Biochemist: The target is restriction endonuclease subunit S from Macrococcus, possibly just one domain of it.
Target sequence: MRLDDILNVYGGSIISRIIDYGNIQDVPVYDHKLFSFDAGKHAVNLSDIERIAIKKNAKVRIIKEGDIIINLASGECVIASNQSDGAILPYNYSIIELNAEVEADFFVGWFNFSKEALSQIDYFHQLSGSTDKKITHQMIKDITINLPSSKIQTKIAGLVHTNREAKKHFVIQNLYFEKFLEEHMFDDAS
Starting minibinder sequence: NSSEVYKELLKYLKILLKDYKKLEKQVQDLLDDDDDDDKKKAEAEKFLKIIRKKKKEVKKLIKILQ

In silico complex, binder last:
Amino acid sequence: MRLDDILNVYGGSIISRIIDYGNIQDVPVYDHKLFSFDAGKHAVNLSDIERIAIKKNAKVRIIKEGDIIINLASGECVIASNQSDGAILPYNYSIIELNAEVEADFFVGWFNFSKEALSQIDYFHQLSGSTDKKITHQMIKDITINLPSSKIQTKIAGLVHTNREAKKHFVIQNLYFEKFLEEHMFDDAS
Amino acid sequence: NSSEVYKELLKYLKILLKDYKKLEKQVQDLLDDDDDDDKKKAEAEKFLKIIRKKKKEVKKLIKILQ
């Protein structure tokens, strides 16, 4: 079955075209820092996130916690964390909306790690003669999936979810461990 | 505010321990349900060993800090 039959793909905004410079710059933009946090690769400090004001009539897509996000430049897929809730979707990321027959964390695991998904992306890149990892909306729609039973999807989704949470919590724990050493073991400046 | 940093460290270590316990159960369930594929079984057993090691390391850190 084609992914076009079971999902919708929504693109983001070109950020430079939607900034209202005459207003308070309060709205966070989804960038590599938030993406890296959602992927469980790095801790995020929300004070480091780019913020903009949006032009009054600009059409923008706002990320909600739990959204499936694909990095179109790298081909990596994540679930938006609470930290990413309310951020503007930029053009180099897309949101995937699944129908009720597909579990979100199953899809994320399948898209990122399955030979079925990865071999088809490689095939489409070979057909285009491209050597980069960029993914288009059309490539996403043209991928086919053999959906397993809901029972199998739930088992895979559980593993994918729990592993992602463990990666995030490890990164956060490590941040606090570093602060603990700084404040308790090596604090000679305060 | 070193007391708050200590509390957050201990909090996230305990959360991480729960994550590893949950992951251990999920992988063990795979081994119990489907043990007729030697390659899948071997890979799951390797992952299970890694999870158990991480779980033990986190338990040790919690005890040291308490």
The structures and the outcomes here are both computed, and no effect on binding has been tested by experiment. First, F47Q, in the binder's second helix: an aromatic side chain gives way to a polar, uncharged one. How does the mutant fare against the start?

Structural biologist: F47Q is predicted to be advantageous, and it becomes the running best. The contacts say little about why. F47 only grazes the target's N163, and Q47 has no lasting contact with the target at all. One inference is that a large greasy ring earns little at a spot where it is hardly buried against the target, so a polar side chain suits it better.

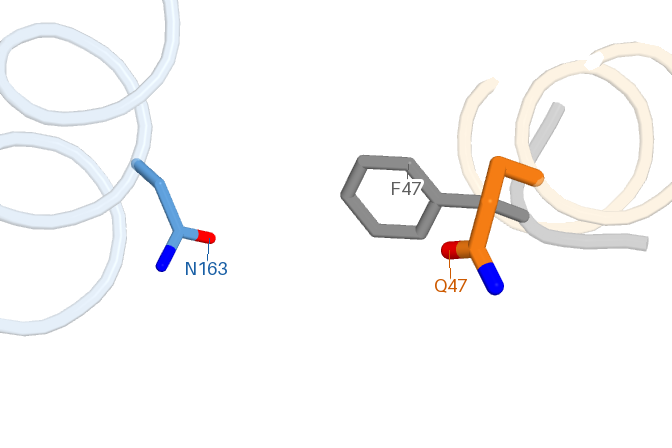
Close-up of F47Q, with the old side chain in gray, the new one in orange and the target's N163 in blue. In every panel, a dashed line is a polar contact in that particular model; some don't hold up in repeat predictions, and the text doesn't count them.

Biochemist: Next is D34Y, in the loop between the helices. It swaps a small acid for a large aromatic residue.

Structural biologist: By the score this mutant is superior to the running best, so D34Y joins F47Q. D34 has no lasting contact with the target, while Y34 lightly touches the target's I156. Nearby, the binder's D33 now packs against the target's K155, though Y20 gives up its packing on the target's A166. The likely benefit is the extra nonpolar surface tyrosine offers near I156, but the new contact is slim and leaves part of the gain unexplained.

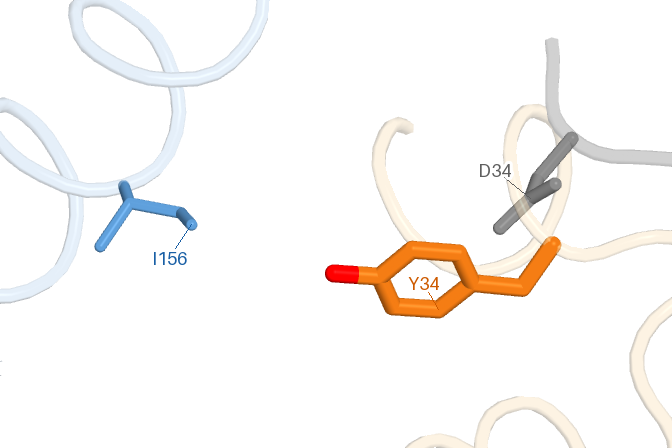
Close-up of D34Y, with the target's I156 drawn.

Biochemist: Two positions along the same loop, D36L replaces another acid, this time with a greasy aliphatic side chain.

Structural biologist: D36L is predicted to be damaging, and the running best stays as it was. Neither D36 nor L36 makes a lasting contact with the target. The changes are at the neighbors: Y34 now packs on the target's K155, while D33 loses its packing there. A plausible reading is that a hydrophobic side chain in this loop has no target surface to cover, so it brings no return for giving up a charged, soluble one.

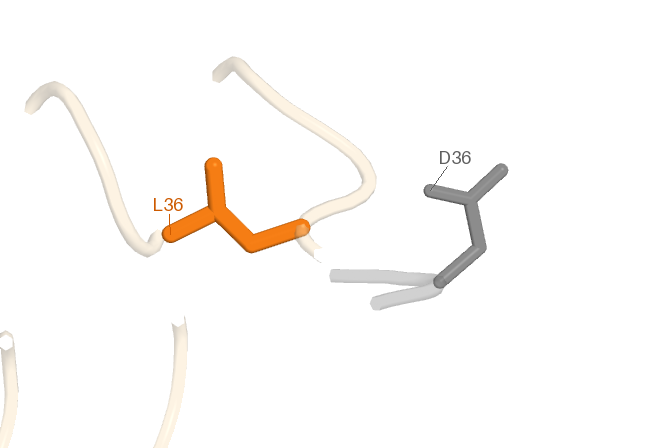
D36L, with the old binder laid onto the new pose; no target residue is close enough to be drawn.

Biochemist: Now the middle of the first helix: Y12R, an aromatic residue exchanged for a long, positively charged one.

Structural biologist: The mutant is inferior by the score, so Y12 is kept. Y12 packs against the target's H169, I172, Q173 and Y176. R12 still reaches I172 and Q173 but loses H169 and Y176. The inference is that tyrosine's ring suits this partly aromatic patch, and that arginine's charge and flexible chain don't replace it.

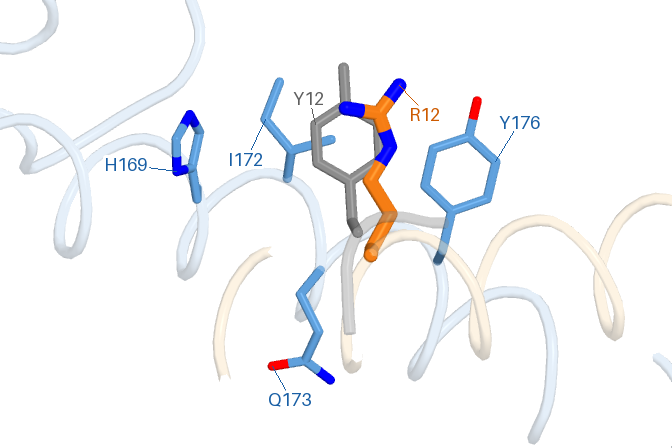
Close-up of Y12R, with the target's H169, I172, Q173 and Y176 drawn.

Biochemist: And the opposite charge at the same position, Y12E?

Structural biologist: Y12E is predicted to be severely damaging, and the running best is unchanged. The model no longer places the binder on the target with any certainty, so the new contacts can't be read. What is clear is what the substitution removes: the aromatic side chain that covered H169, I172, Q173 and Y176 on the target. A shorter, negatively charged residue probably can't fill that role.

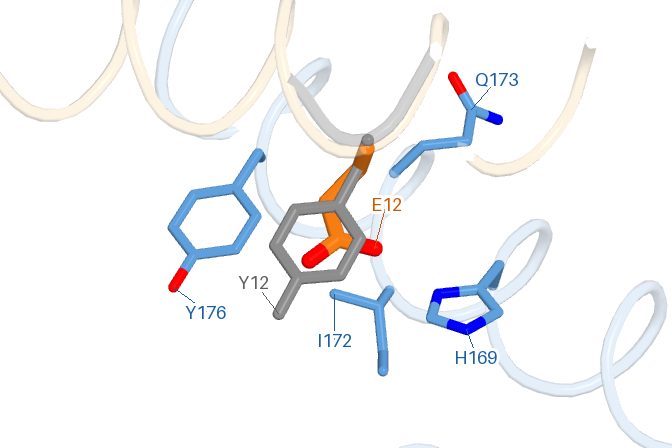
Close-up of Y12E, with the target's H169, I172, Q173 and Y176 drawn.

Biochemist: Further along the first helix, Q26Y trades a polar side chain for a bulkier aromatic one that still carries a hydroxyl.

Structural biologist: By the score this one is inferior, and Q26 stays. Q26 packs on the target's L159 and hydrogen-bonds to both T162 and the backbone of G158. Y26 packs on G158 and L159 but makes neither hydrogen bond. Tyrosine's bulk may fit poorly here, and the lost hydrogen bonds may also matter; this mutant alone can't separate the two.

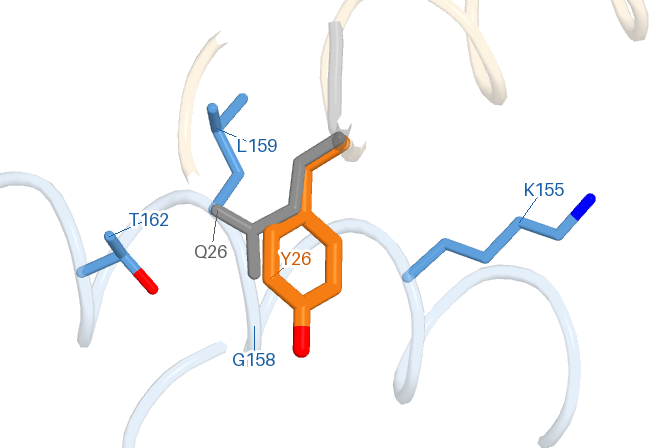
Close-up of Q26Y, with the target's K155, G158, L159 and T162 drawn.

Biochemist: L30M is a gentler change near the end of the first helix, one hydrophobic side chain for another that is more flexible.

Structural biologist: Even so, it is predicted to be damaging, and L30 remains. In the running best, L30 packs on the target's K155. M30 loses that and only brushes L159, while the binder's D33 also stops packing on K155. Since both residues are hydrophobic, greasiness alone can't explain the drop. Weaker cover over K155 is the more likely reason.

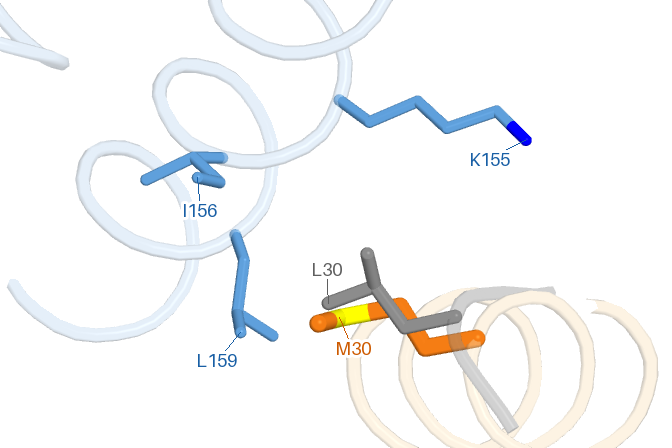
Close-up of L30M, with the target's K155, I156 and L159 drawn.

Biochemist: Back to the second helix for L61K, where a greasy side chain becomes a long, positively charged one.

Structural biologist: L61K is predicted to be strongly advantageous, and it is carried forward with F47Q and D34Y. The contacts don't account for a gain that large. L61 sits at the margin, lightly touching the target's Q173 and F177, and K61 keeps only a light touch on Q173. Perhaps a charged side chain is simply more at home than a greasy one where so little of it is covered by the target.

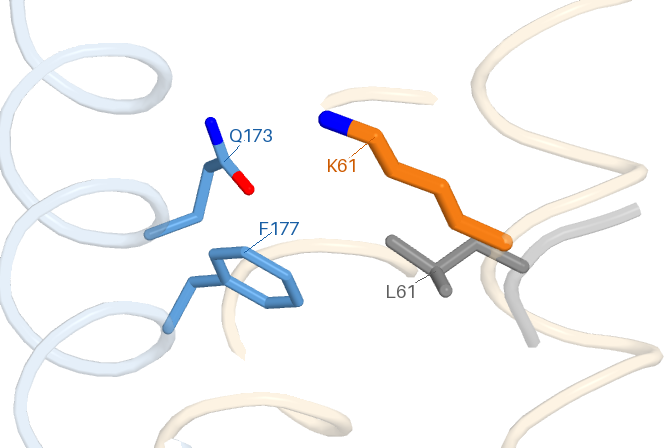
Close-up of L61K, with the target's Q173 and F177 drawn.

Biochemist: On that new background, I15L in the first helix keeps the size and greasiness but changes the branching.

Structural biologist: It is predicted to be tolerated, with no real change, so the running best keeps I15. Both side chains pack on the target's H169. Around them, L16 gains packing on H169, and D19 gains packing on E165 and a hydrogen bond to the backbone of A166, while D33 loses its packing on I152. Two similar hydrophobic residues seem to do the same job here.

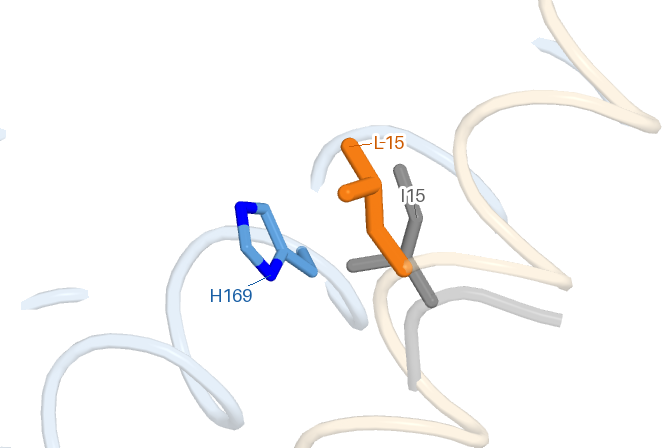
Close-up of I15L, with the target's H169 drawn.

Biochemist: Y12R comes up again, now with L61K in place. Does the new background alter the result?

Structural biologist: No, the mutant is again inferior by the score, and Y12 stays. R12 keeps the target's I172 and Q173 but loses H169 and Y176, as before. This time L16 picks up packing on H169 and Q173, while L9 loses Q173. Those shifts evidently don't make up for the missing aromatic side chain, which fits the earlier inference.

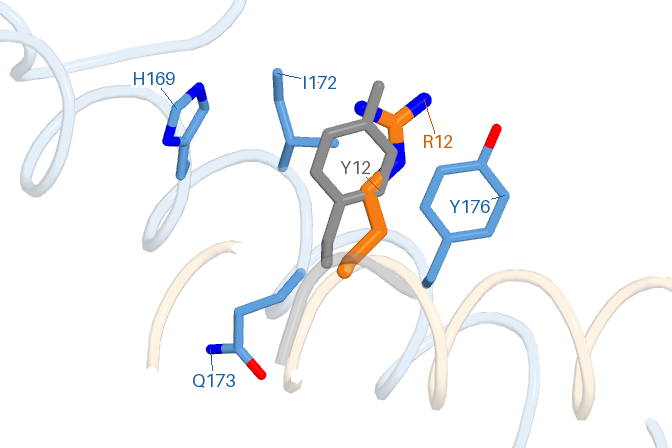
Close-up of Y12R on the newer background, with the target's H169, I172, Q173 and Y176 drawn.

Biochemist: One turn earlier in the helix, E8Q removes a negative charge and keeps nearly the same shape.

Structural biologist: The score barely moves, so E8Q counts as tolerated and isn't adopted. E8 and Q8 both pack on the target's Y176, and the binder's Y20 regains packing on A166. It appears that the body of the side chain matters more than its charge against Y176.

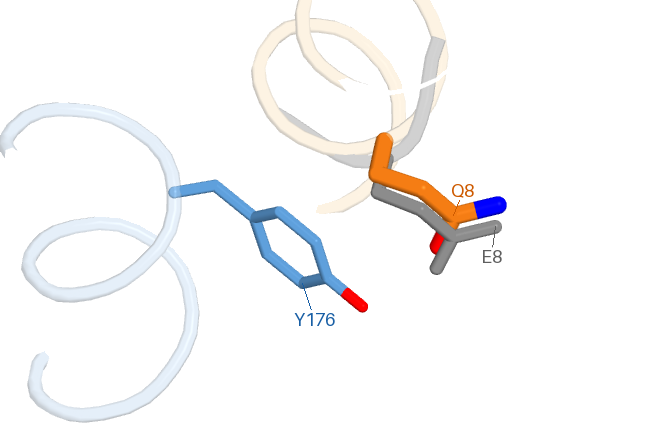
Close-up of E8Q, with the target's Y176 drawn.

Biochemist: K22R, also in the first helix, keeps the positive charge but changes the group that carries it.

Structural biologist: This mutant is on a par with the running best, which keeps K22. Lysine and arginine both pack on the target's T162. With similar length and the same charge, they look interchangeable at this position.

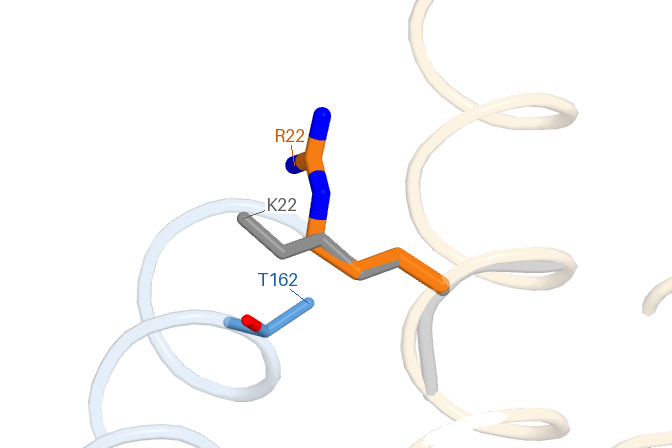
Close-up of K22R, with the target's T162 drawn.

Biochemist: At the very start of the chain, N1G strips a polar side chain down to nothing.

Structural biologist: N1G is predicted to be neutral, and N1 is retained. Either residue makes only a faint contact with the target's E183. The asparagine side chain seems to contribute little, so its removal costs little.

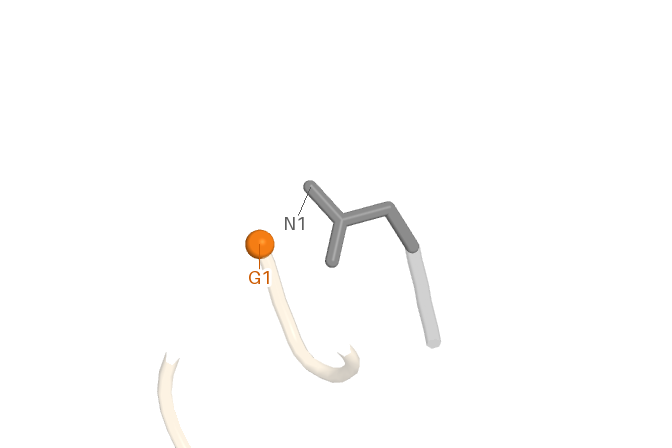
N1G, with the old binder laid onto the new pose; no target residue is close enough to be drawn.

Biochemist: L23E puts a negative charge where the first helix has a hydrophobic side chain facing the target.

Structural biologist: It is tolerated, scoring about level with the running best, so L23 stays. L23 packs on the target's T162 and N163. E23 gives up T162, but it packs on L159 and N163 and adds a hydrogen bond to N163. Y20 also packs on A166. The new polar contact probably offsets the lost greasy one, since N163 is itself polar.

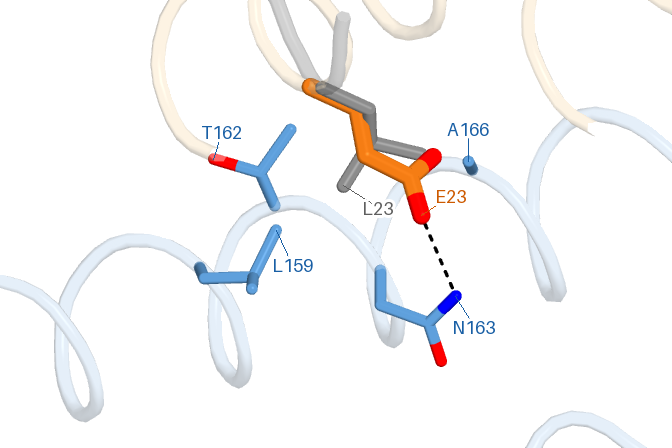
Close-up of L23E, with the target's L159, T162, N163 and A166 drawn.

Biochemist: L9I, near the start of the first helix, is another swap between aliphatic residues of equal size.

Structural biologist: Here the swap is predicted to be damaging, and L9 is kept. L9 packs on the target's Q173, Y176, F177 and F180. I9 holds the three aromatic residues but loses Q173, and L65 in the second helix loses its packing on F180. As size and greasiness are matched, the difference probably lies in side-chain shape.

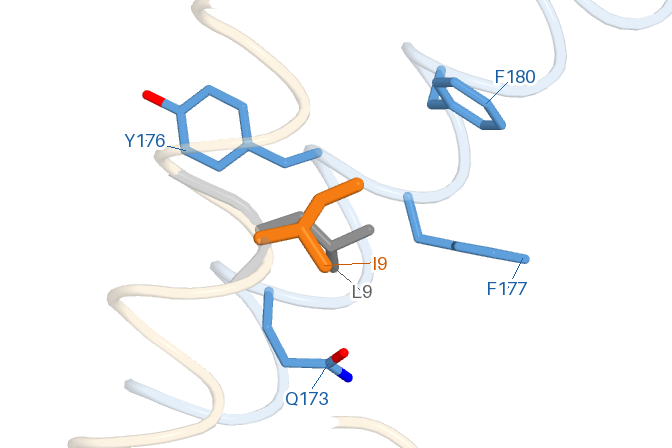
Close-up of L9I, with the target's Q173, Y176, F177 and F180 drawn.

Biochemist: L16W, farther down that helix, brings in the largest side chain of all.

Structural biologist: L16W is far inferior by the score, and L16 remains. The contacts alone would suggest otherwise. L16 packs on the target's A166 and F170, whereas W16 packs on both, adds H169 and Q173, and hydrogen-bonds to the backbone of A166. More contact doesn't mean a better fit, and tryptophan's bulk may strain the packing around it.

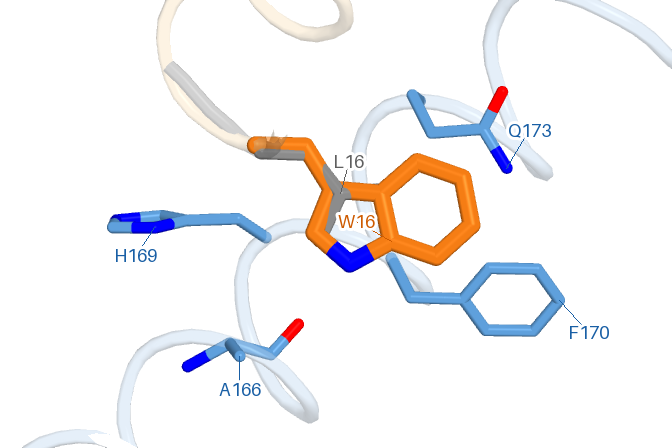
Close-up of L16W, with the target's A166, H169, F170 and Q173 drawn.

Biochemist: Q26 returns with Q26M, an unbranched, greasy side chain of similar length.

Structural biologist: Q26M is predicted to be tolerated, neither better nor worse, so Q26 stays. M26 loses the hydrogen bonds to T162 and the G158 backbone, just as Y26 did, and packs on the same G158 and L159. The hydrogen bonds therefore don't look essential, and tyrosine's bulk becomes the likelier reason for its poorer result.

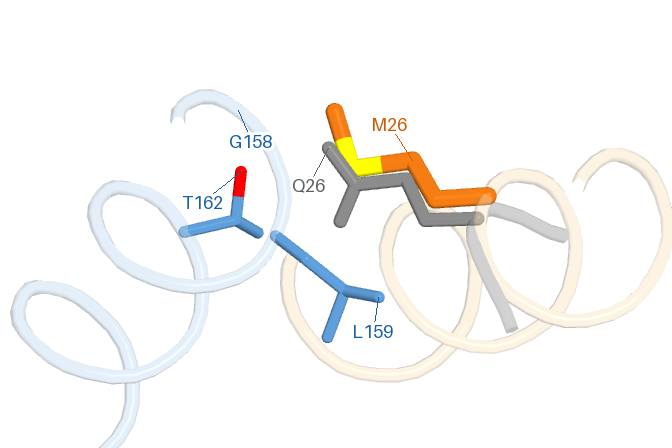
Close-up of Q26M, with the target's G158, L159 and T162 drawn.

Biochemist: And L16I, which keeps the size of L16 but moves the branch?

Structural biologist: The mutant is predicted to be damaging, so L16 holds. I16 keeps the target's F170 and gains H169 and Q173, but loses A166, and L65 loses its packing on F180. Bulk can't be the issue this time, so leucine's particular shape seems to matter here.

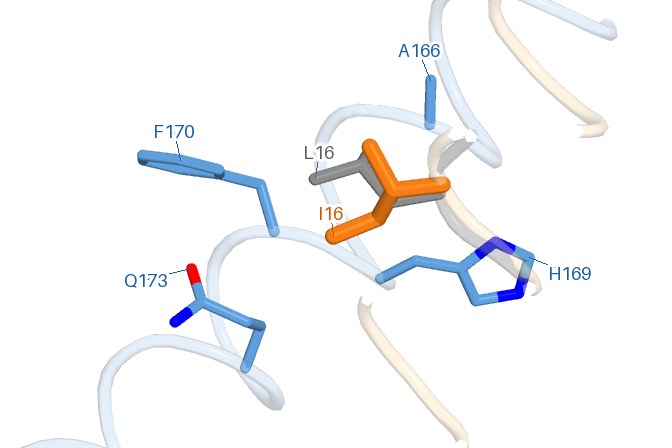
Close-up of L16I, with the target's A166, H169, F170 and Q173 drawn.

Biochemist: Which design ends up as the overall best?

Structural biologist: The one carrying F47Q, D34Y and L61K, predicted to be far better than the start.
Final sequence: NSSEVYKELLKYLKILLKDYKKLEKQVQDLLDDYDDDDKKKAEAEKQLKIIRKKKKEVKKKIKILQ

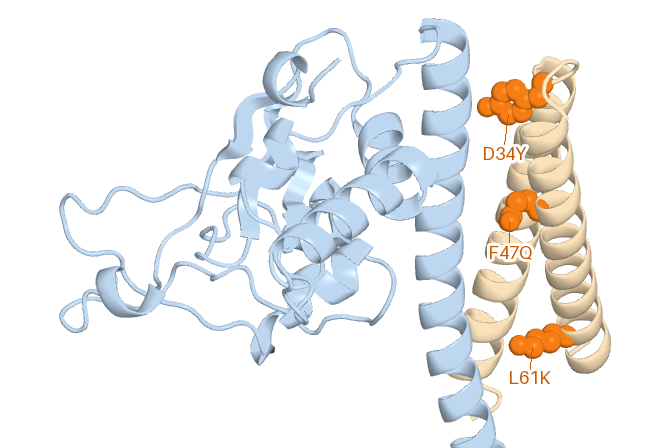
The whole final complex, with the target in pale blue, the binder in pale orange and the side chains that differ from the start as orange spheres.

Biochemist: What, then, does this target want from a binder?

Structural biologist: The predictions favor a first helix that lays a mostly hydrophobic face along the target's helices, from K155 to E183. Y12 should stay aromatic over H169, I172, Q173 and Y176, as both charged replacements do worse. L9 and L16 favor leucine itself, and L30 is better than methionine beside K155.

Other contact positions are more forgiving. I15 accepts leucine, K22 accepts arginine, E8 accepts glutamine, and L23 even accepts glutamate. Position 26 takes glutamine or methionine, but not bulky tyrosine.

Biochemist: And away from that face?

Structural biologist: Where the second helix hardly touches the target, polar or charged side chains are favored over greasy ones, as F47Q and L61K suggest, though the contacts don't prove why. In the loop, tyrosine helps at position 34 while leucine hurts at 36, so added greasiness should have target surface to meet. The things to avoid are charge at position 12, excess bulk at 16 and 26, and the assumption that more contacts mean a better design.